The target was an HTH arsR-type domain-containing protein from Pseudomonadota.

Target sequence: MKSSHPPPPVELDIDAMRENADQAASLLKVLANGQRLRILCLLLGGERSVSDLHASMTLSQSALSQHLARLRQDGLVTTRREAQTIYYALTPGPALQVIEALHGIYCAPATGDDCSAIG

Starting nanobody, numbered sequentially along the chain: EVQLLESGGGEVQPGGSLRLSCAASGFTFSPSAMSWYRQAPGKQREWVSTILSDGQTLYAESVKGRFTISRDNAKNTLYLQMSSLRAEDTAVYYCATVMSPSRGERPPIKMYWGQGTLVTVKP

Here is the predicted structure of the unmutated complex.
């Protein structure tokens, strides 16, 4: 038997978990930034324009643009154009569950909007 | 109201192909991100693929290289071309999108789902 360790949370399909772990790690690398997490948490409350996001953050416009580009590149946000305004929104996908969990952990659940601005 | 209607499911032999469709209405389709999820009997619903408004596509590792998501914005229709089907692909397949809730609600994200279409890959 290959396993010599007694206790583990034994993973029965090691090859599938190895591939899933790499994909999960790539997602976590995108999320491992406080400013990107704050953007994603703001978007939990609905789509927002770039100017609205900028007003809610203490970032330069160029820094915000770089974070949005990264989130867009990795498919965590999508865009909608309405006239001269571009709106960002969360995409459906595996990141959404992680973002909701982090929001629930770090925000007080007693008042529904007390953590909407904190990521 | 958001409506998502899947079709194209059926029985297929291993290695076979199917094309699923999802007719969407009740929201502005072209700027929306759209996804496929699936749920095998007794299991949690799992993400399969997402297509963004700009056409970028994302896939779960288990389907990468075998499934192709696409959209036709003129027809408000989402597609999933499935090939090299395996027994583990047997599931009800759901079309999904995300709509923003009213500000202040928690948890704020609302997923909209179709009724699903059954894909059965015979052993």
């Amino acid at each position: 038997m290959k396993s010599s360790h007694p206790p583990p949370p034994v993973e029965l399909d090691i090859d599938a978990m190895r591939e899933n772990a790499d994909q999960a790690a790539s997602l976590l690398k995108v999320l491992a930034n406080g400013q990107r997490l704050r953007i994603l948490c703001l978007l939990l409350g609905g789509e927002r324009s770039v100017s609205d996001l900028h007003a809610s953050m203490t970032l330069s416009q160029s820094a915000l643009s770089q974070h949005l580009a990264r989130l867009r590149q990795d498919g965590l946000v999508t865009t909608r154009r309405e006239a001269q305004t571009i709106y960002y929104a969360l995409t459906p996908g595996p990141a959404l569950q992680v973002i909701e969990a982090l929001h629930g952990i770090y925000c007080a659940p007693a008042t529904g909007d007390d953590c909407s601005a904190i990521g | 109201e958001v409506q998502l209607l899947e079709s194209g499911g059926g029985e297929v032999q291993p290695g076979g192909s199917l094309r699923l469709s999802c007719a969407a209405s009740g929201f502005t389709f072209s700027p929306s991100a759209m996804s496929w999820y699936r749920q095998a009997p007794g299991k949690q619903r799992e993400w399969v693929s997402t297509i963004l408004s700009d056409g970028q596509t994302l896939y779960a590792e288990s389907v990468k290289g075998r499934f192709t998501i696409s959209r036709d914005n003129a027809k408000n229709t989402l597609y999933l071309q499935m090939s090299s089907l395996r027994a583990e692909d047997t599931a009800v397949y759901y079309c999904a999108t995300v709509m923003s809730p009213s500000r202040g609600e928690r948890p704020p994200i609302k997923m909209y789902w179709g009724q699903g279409t059954l894909v059965t890959v015979k052993p």

All structures and effects described here came from computation, not from experiment.

The first variant combined Q56R/R106P. In the binder's CDR2, Gln56 had hydrogen-bonded to the backbone of target Gln73, while Arg106 in CDR3 had rested against target Gly112. Against the starting design, the variant lost on predicted affinity. It could not be placed reliably on the target, and neither mutation could be blamed alone.

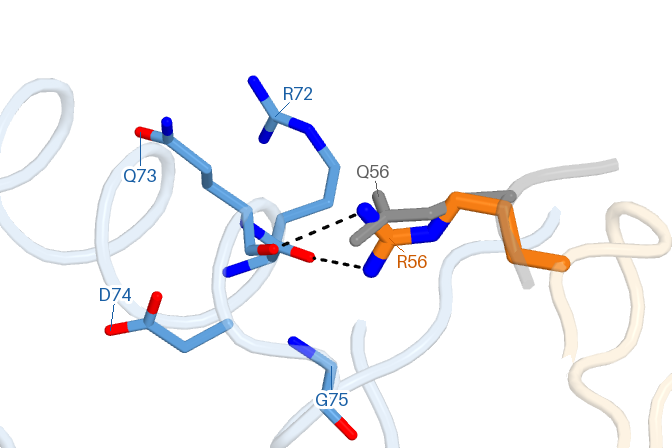
Q56R beside target Arg72 to Gly75, with the old side chain gray, the new one orange and target residues blue. Only one of the repeated predictions is pictured each time, with dashes for its possible hydrogen bonds; the description keeps to bonds found in a majority of the models.

A33H replaced a CDR1 alanine nestled against target Thr78, Thr91 and Pro92. Predicted affinity for the target worsened. No dependable binding geometry emerged, but an imidazole ring probably needed more room than the methyl group had occupied.

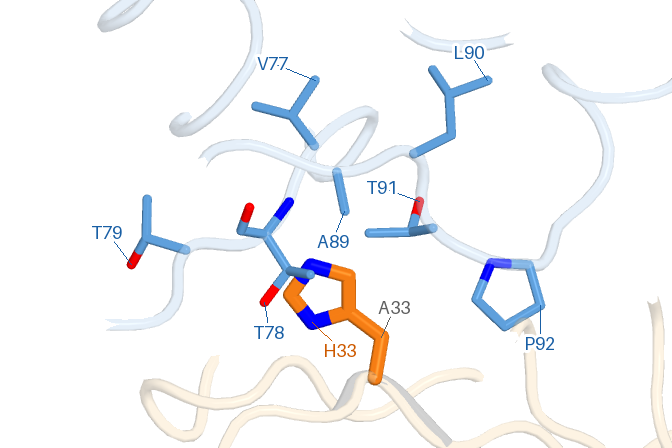
A33H laid onto the earlier pose, near target Thr78, Thr91 and Pro92.

E105G removed a CDR3 glutamate side chain that had no lasting contact with the target. With it, the binder appeared in the model to bind more tightly, and this variant became the working design. Gly105 only grazed target Gly45, but binder Ile109 gained a backbone-to-backbone hydrogen bond with target Leu44. Glycine's flexibility may have let the loop settle closer.

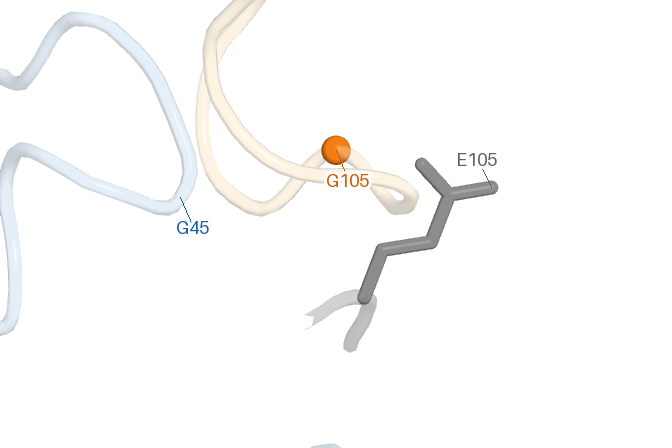
E105G near target Gly45, with the old binder laid onto the new pose.

R103E reversed the charge of a CDR3 arginine that formed a salt bridge with target Asp52. With R103E installed, the nanobody was predicted to be a roughly equivalent binder, and the mutation was not kept. Glu103 found no steady partner, and binder Pro101 lost its packing against target Gly46. The salt bridge apparently contributed little, as is common for ion pairs exposed to water.

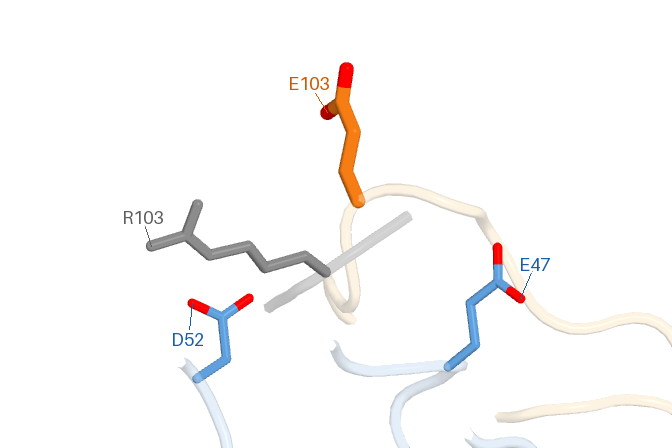
R103E with target Glu47 and Asp52.

T50W exchanged a CDR2 threonine that hydrogen-bonded to the backbone of target Pro92. Against the working design, the variant lost heavily on computed affinity. Its placement was uncertain, but tryptophan lacked the threonine hydroxyl and was probably too bulky to sit so near the target backbone.

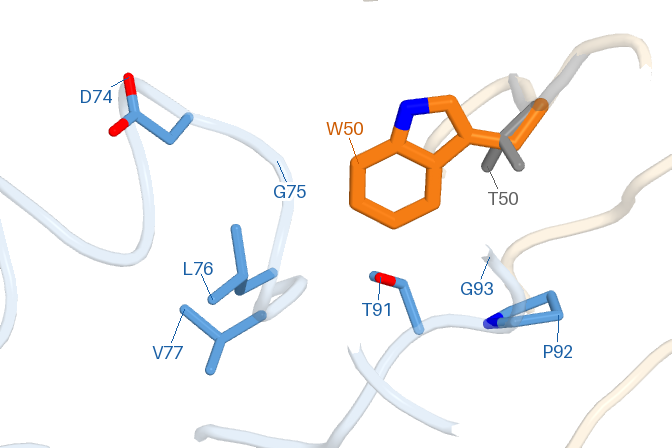
T50W laid onto the earlier pose, near target Asp74 to Val77 and Thr91 to Gly93.

P31E/R106N altered two loops. Pro31 in CDR1 had lain against target Arg80, while binder Arg106 had formed a salt bridge with target Asp113 and a hydrogen bond to its backbone. Modelled affinity fell. No reliable complex was obtained; losing the arginine's interactions may have mattered, but the two effects could not be separated.

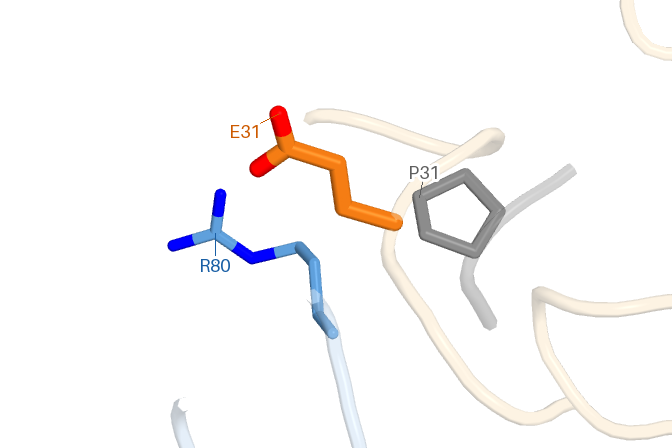
P31E with target Arg80.

V98Y changed a CDR3 valine that sat against target Pro92. With V98Y, the binder was predicted to bind far less tightly. The model gave no trustworthy arrangement, although a large phenolic ring would plausibly have crowded a site that accommodated compact valine.

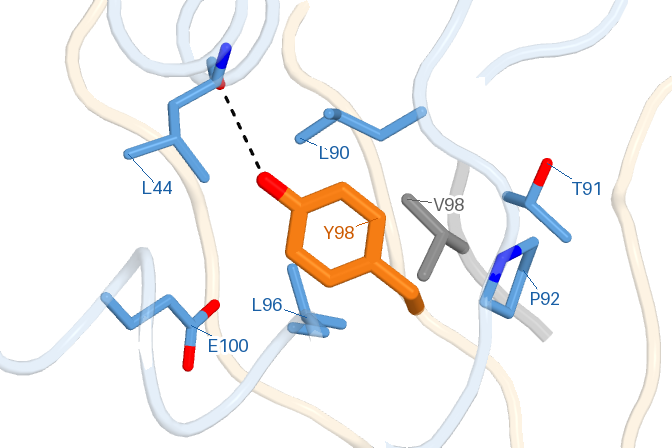
V98Y among target Leu44, Leu90, Thr91, Pro92 and Leu96.

P101N replaced a CDR3 proline that touched target Gly46 and shared a main-chain hydrogen bond with target Glu47. With the mutation in place, the nanobody was expected to bind about equally well, and proline was retained. Asn101 made no persistent contact, and the hydrogen bond between binder Ile109 and target Leu44 disappeared. The contacts did not explain why these losses were tolerated.

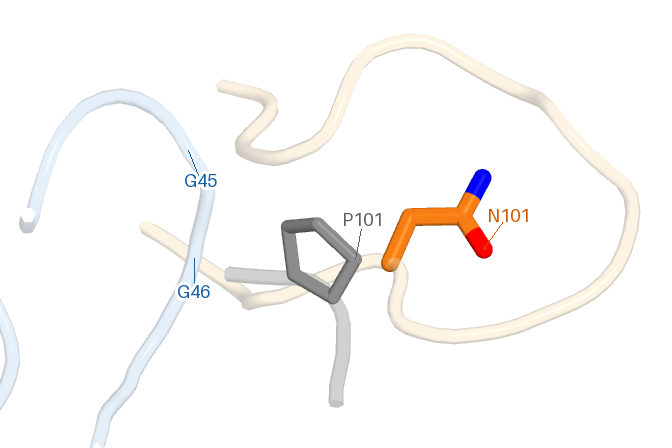
P101N with target Gly45 and Gly46.

I109V/M111I changed two hydrophobic residues late in CDR3. Ile109 had packed against target Leu44, Leu90 and Leu96, besides bonding to the Leu44 backbone, and Met111 had touched target Pro92. The variant roughly tied with the working design on predicted affinity and was set aside. Val109 kept only its packing with target Leu44, and Ile111 had no steady contact. Why this thinner interface cost so little was unclear.

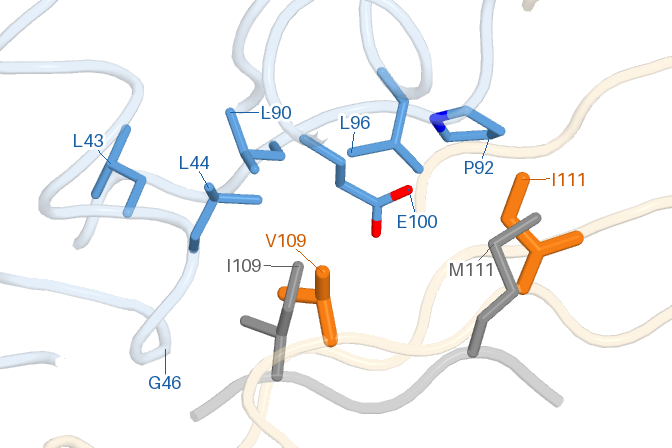
I109V/M111I with target Leu44, Leu90, Pro92 and Leu96.

P107G replaced a CDR3 proline that had no consistent contact with the target. Predicted affinity improved greatly, and P107G joined E105G in the working design. The backbone of Gly107 now hydrogen-bonded to those of target Gly45 and Gly46, and binder Gly105 paired likewise with target Glu47. Binder Arg106 gained a salt bridge to target Asp52, and binder Leu52 reached target Gly75. In exchange, the binder lost packing between Ala33 and target Pro92, and between Ser100 and Pro101 and target Gly46. Proline restricts the main chain and has no amide hydrogen to donate, so glycine probably freed CDR3 to pair with the target loop.

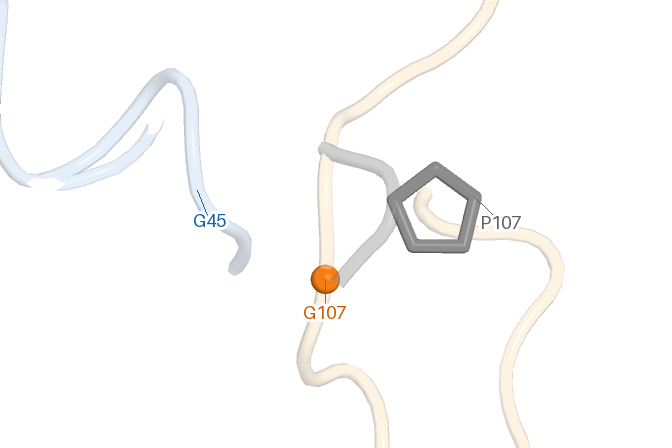
P107G near target Gly45, with the old binder laid onto the new pose.

S53H changed a CDR2 serine that hydrogen-bonded to Thr78 and the backbone of Thr79 in a target strand. With S53H, the modelled binder appeared to bind less tightly. His53 still bonded to both threonines, but its own backbone no longer bonded to Thr78. Despite some new CDR3 contacts, binder Leu52, Gly105 and Met111 lost their respective contacts with target Gly75, Glu47 and Leu96. The larger ring may have shifted the binder on the target.

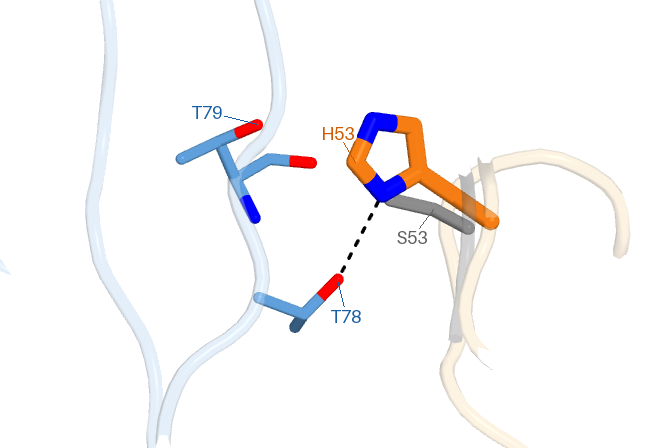
S53H with target Thr78 and Thr79.

L58N put a polar amide in place of a CDR2 leucine lying against target Gly75. With L58N installed, the nanobody was predicted to be an inferior binder. Asn58 only brushed target Asp74 and Gly75, and CDR3 contacts rearranged. Leucine's nonpolar surface probably covered the exposed glycine better than an amide that favors water.

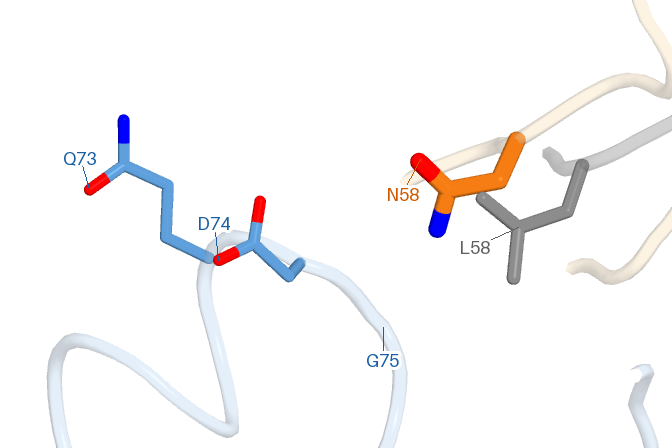
L58N with target Gln73, Asp74 and Gly75.

S53Y returned to the serine bonded to target Thr78 and Thr79. Against the working design, this variant lost by a wide margin on predicted affinity. Tyr53 made none of those hydrogen bonds and scarcely reached Thr78. Binder Arg106 also lost its salt bridge to target Asp52, and binder Met111 its contact with target Leu96. Together with histidine, tyrosine suggested that increasing bulk here disrupted the close approach to the strand.

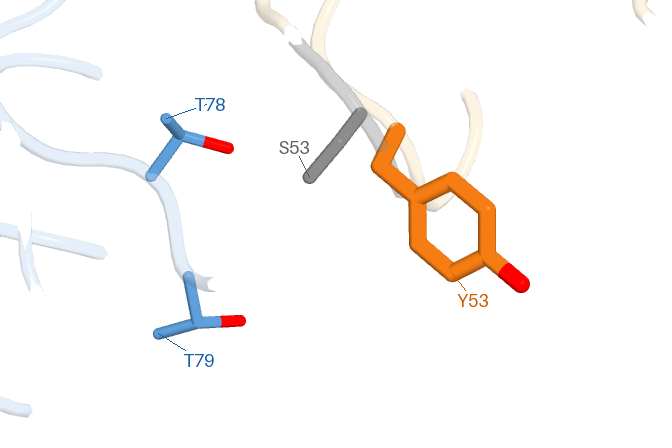
S53Y with target Thr78 and Thr79.

T97Q lengthened a residue at the base of CDR3 that made only glancing contact with target Pro92. Computed affinity dropped sharply, and no convincing complex emerged. So slight a contact did not explain the loss; threonine may instead have supported the loop's shape.

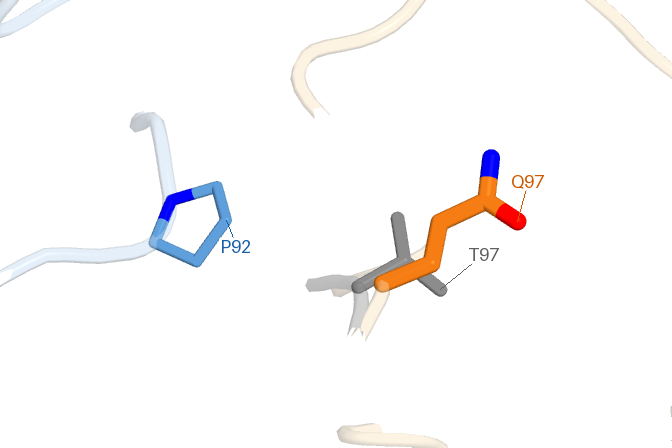
T97Q laid onto the earlier pose, near target Pro92.

M111V shortened the CDR3 methionine, which by now lay against both target Pro92 and Leu96. With M111V, the binder was expected to hold the target less tightly. Val111 only skimmed Leu96, and binder Gly105 lost its bond to target Glu47, although binder Ser100 gained contacts with that loop. Methionine's reach seemed useful here, but perhaps only in this setting, since isoleucine had been tolerated alongside I109V before P107G.

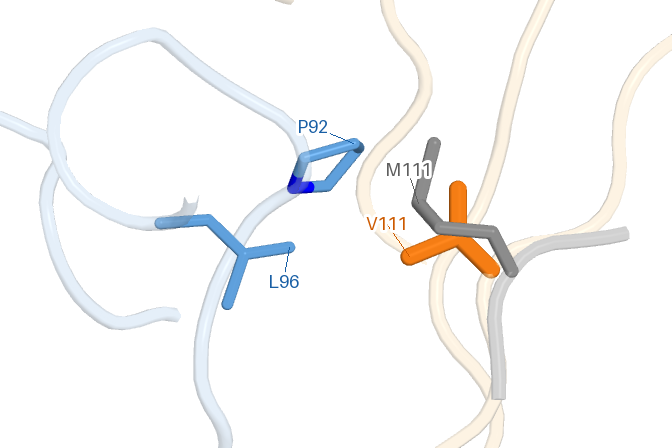
M111V with target Pro92 and Leu96.

P31D/S53T changed the proline against target Arg80 and the serine bonded to target Thr78 and Thr79. With both installed, the nanobody was predicted to be a superior binder, and both were kept. Thr53 preserved serine's hydrogen bonds and added packing against Thr78, while binder Val98 gained contact with target Thr91. Asp31 stayed against Arg80, offering a complementary charge but no modelled salt bridge. Threonine's extra methyl group, aspartate's charge or both could have supplied the gain.

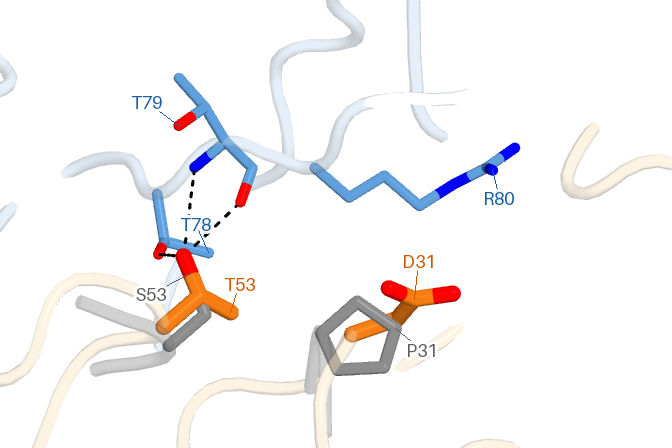
P31D/S53T with target Thr78, Thr79 and Arg80.

The best design overall thus carried P31D/S53T/E105G/P107G. Its predicted affinity was far better than that of the start, and its interface was modelled with confidence.

Final sequence: EVQLLESGGGEVQPGGSLRLSCAASGFTFSDSAMSWYRQAPGKQREWVSTILTDGQTLYAESVKGRFTISRDNAKNTLYLQMSSLRAEDTAVYYCATVMSPSRGGRGPIKMYWGQGTLVTVKP

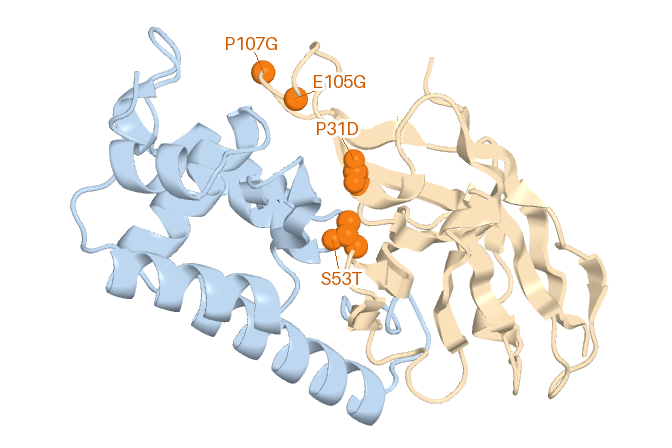
The whole final complex, with the target pale blue, the binder pale orange and side chains that differ from the start as orange spheres.

The predictions favored a binder that approached the target's backbone closely. Around target Thr91 to Pro94, this meant compact residues at binder positions 33, 50 and 98, supported by the unvaried Ser35, Tyr37 and Trp47. The target strand at Thr78 and Thr79 favored a small hydroxyl-bearing side chain at binder position 53, with aspartate at 31 acceptable beside target Arg80 when paired with Thr53. Binder Leu58 suited target Gly75, and binder Ile109 and Met111 covered the target's leucine patch, although the need for their full length was less certain. Along target Gly45 to Glu47, the predictions favored glycines at binder positions 105 and 107, whose main chains could pair with the loop. They disfavored rings at binder positions 33, 50, 53 and 98, asparagine at 58, glutamine at 97 and valine at 111. Binder Arg106 seemed worth keeping, although it was only ever replaced together with another residue.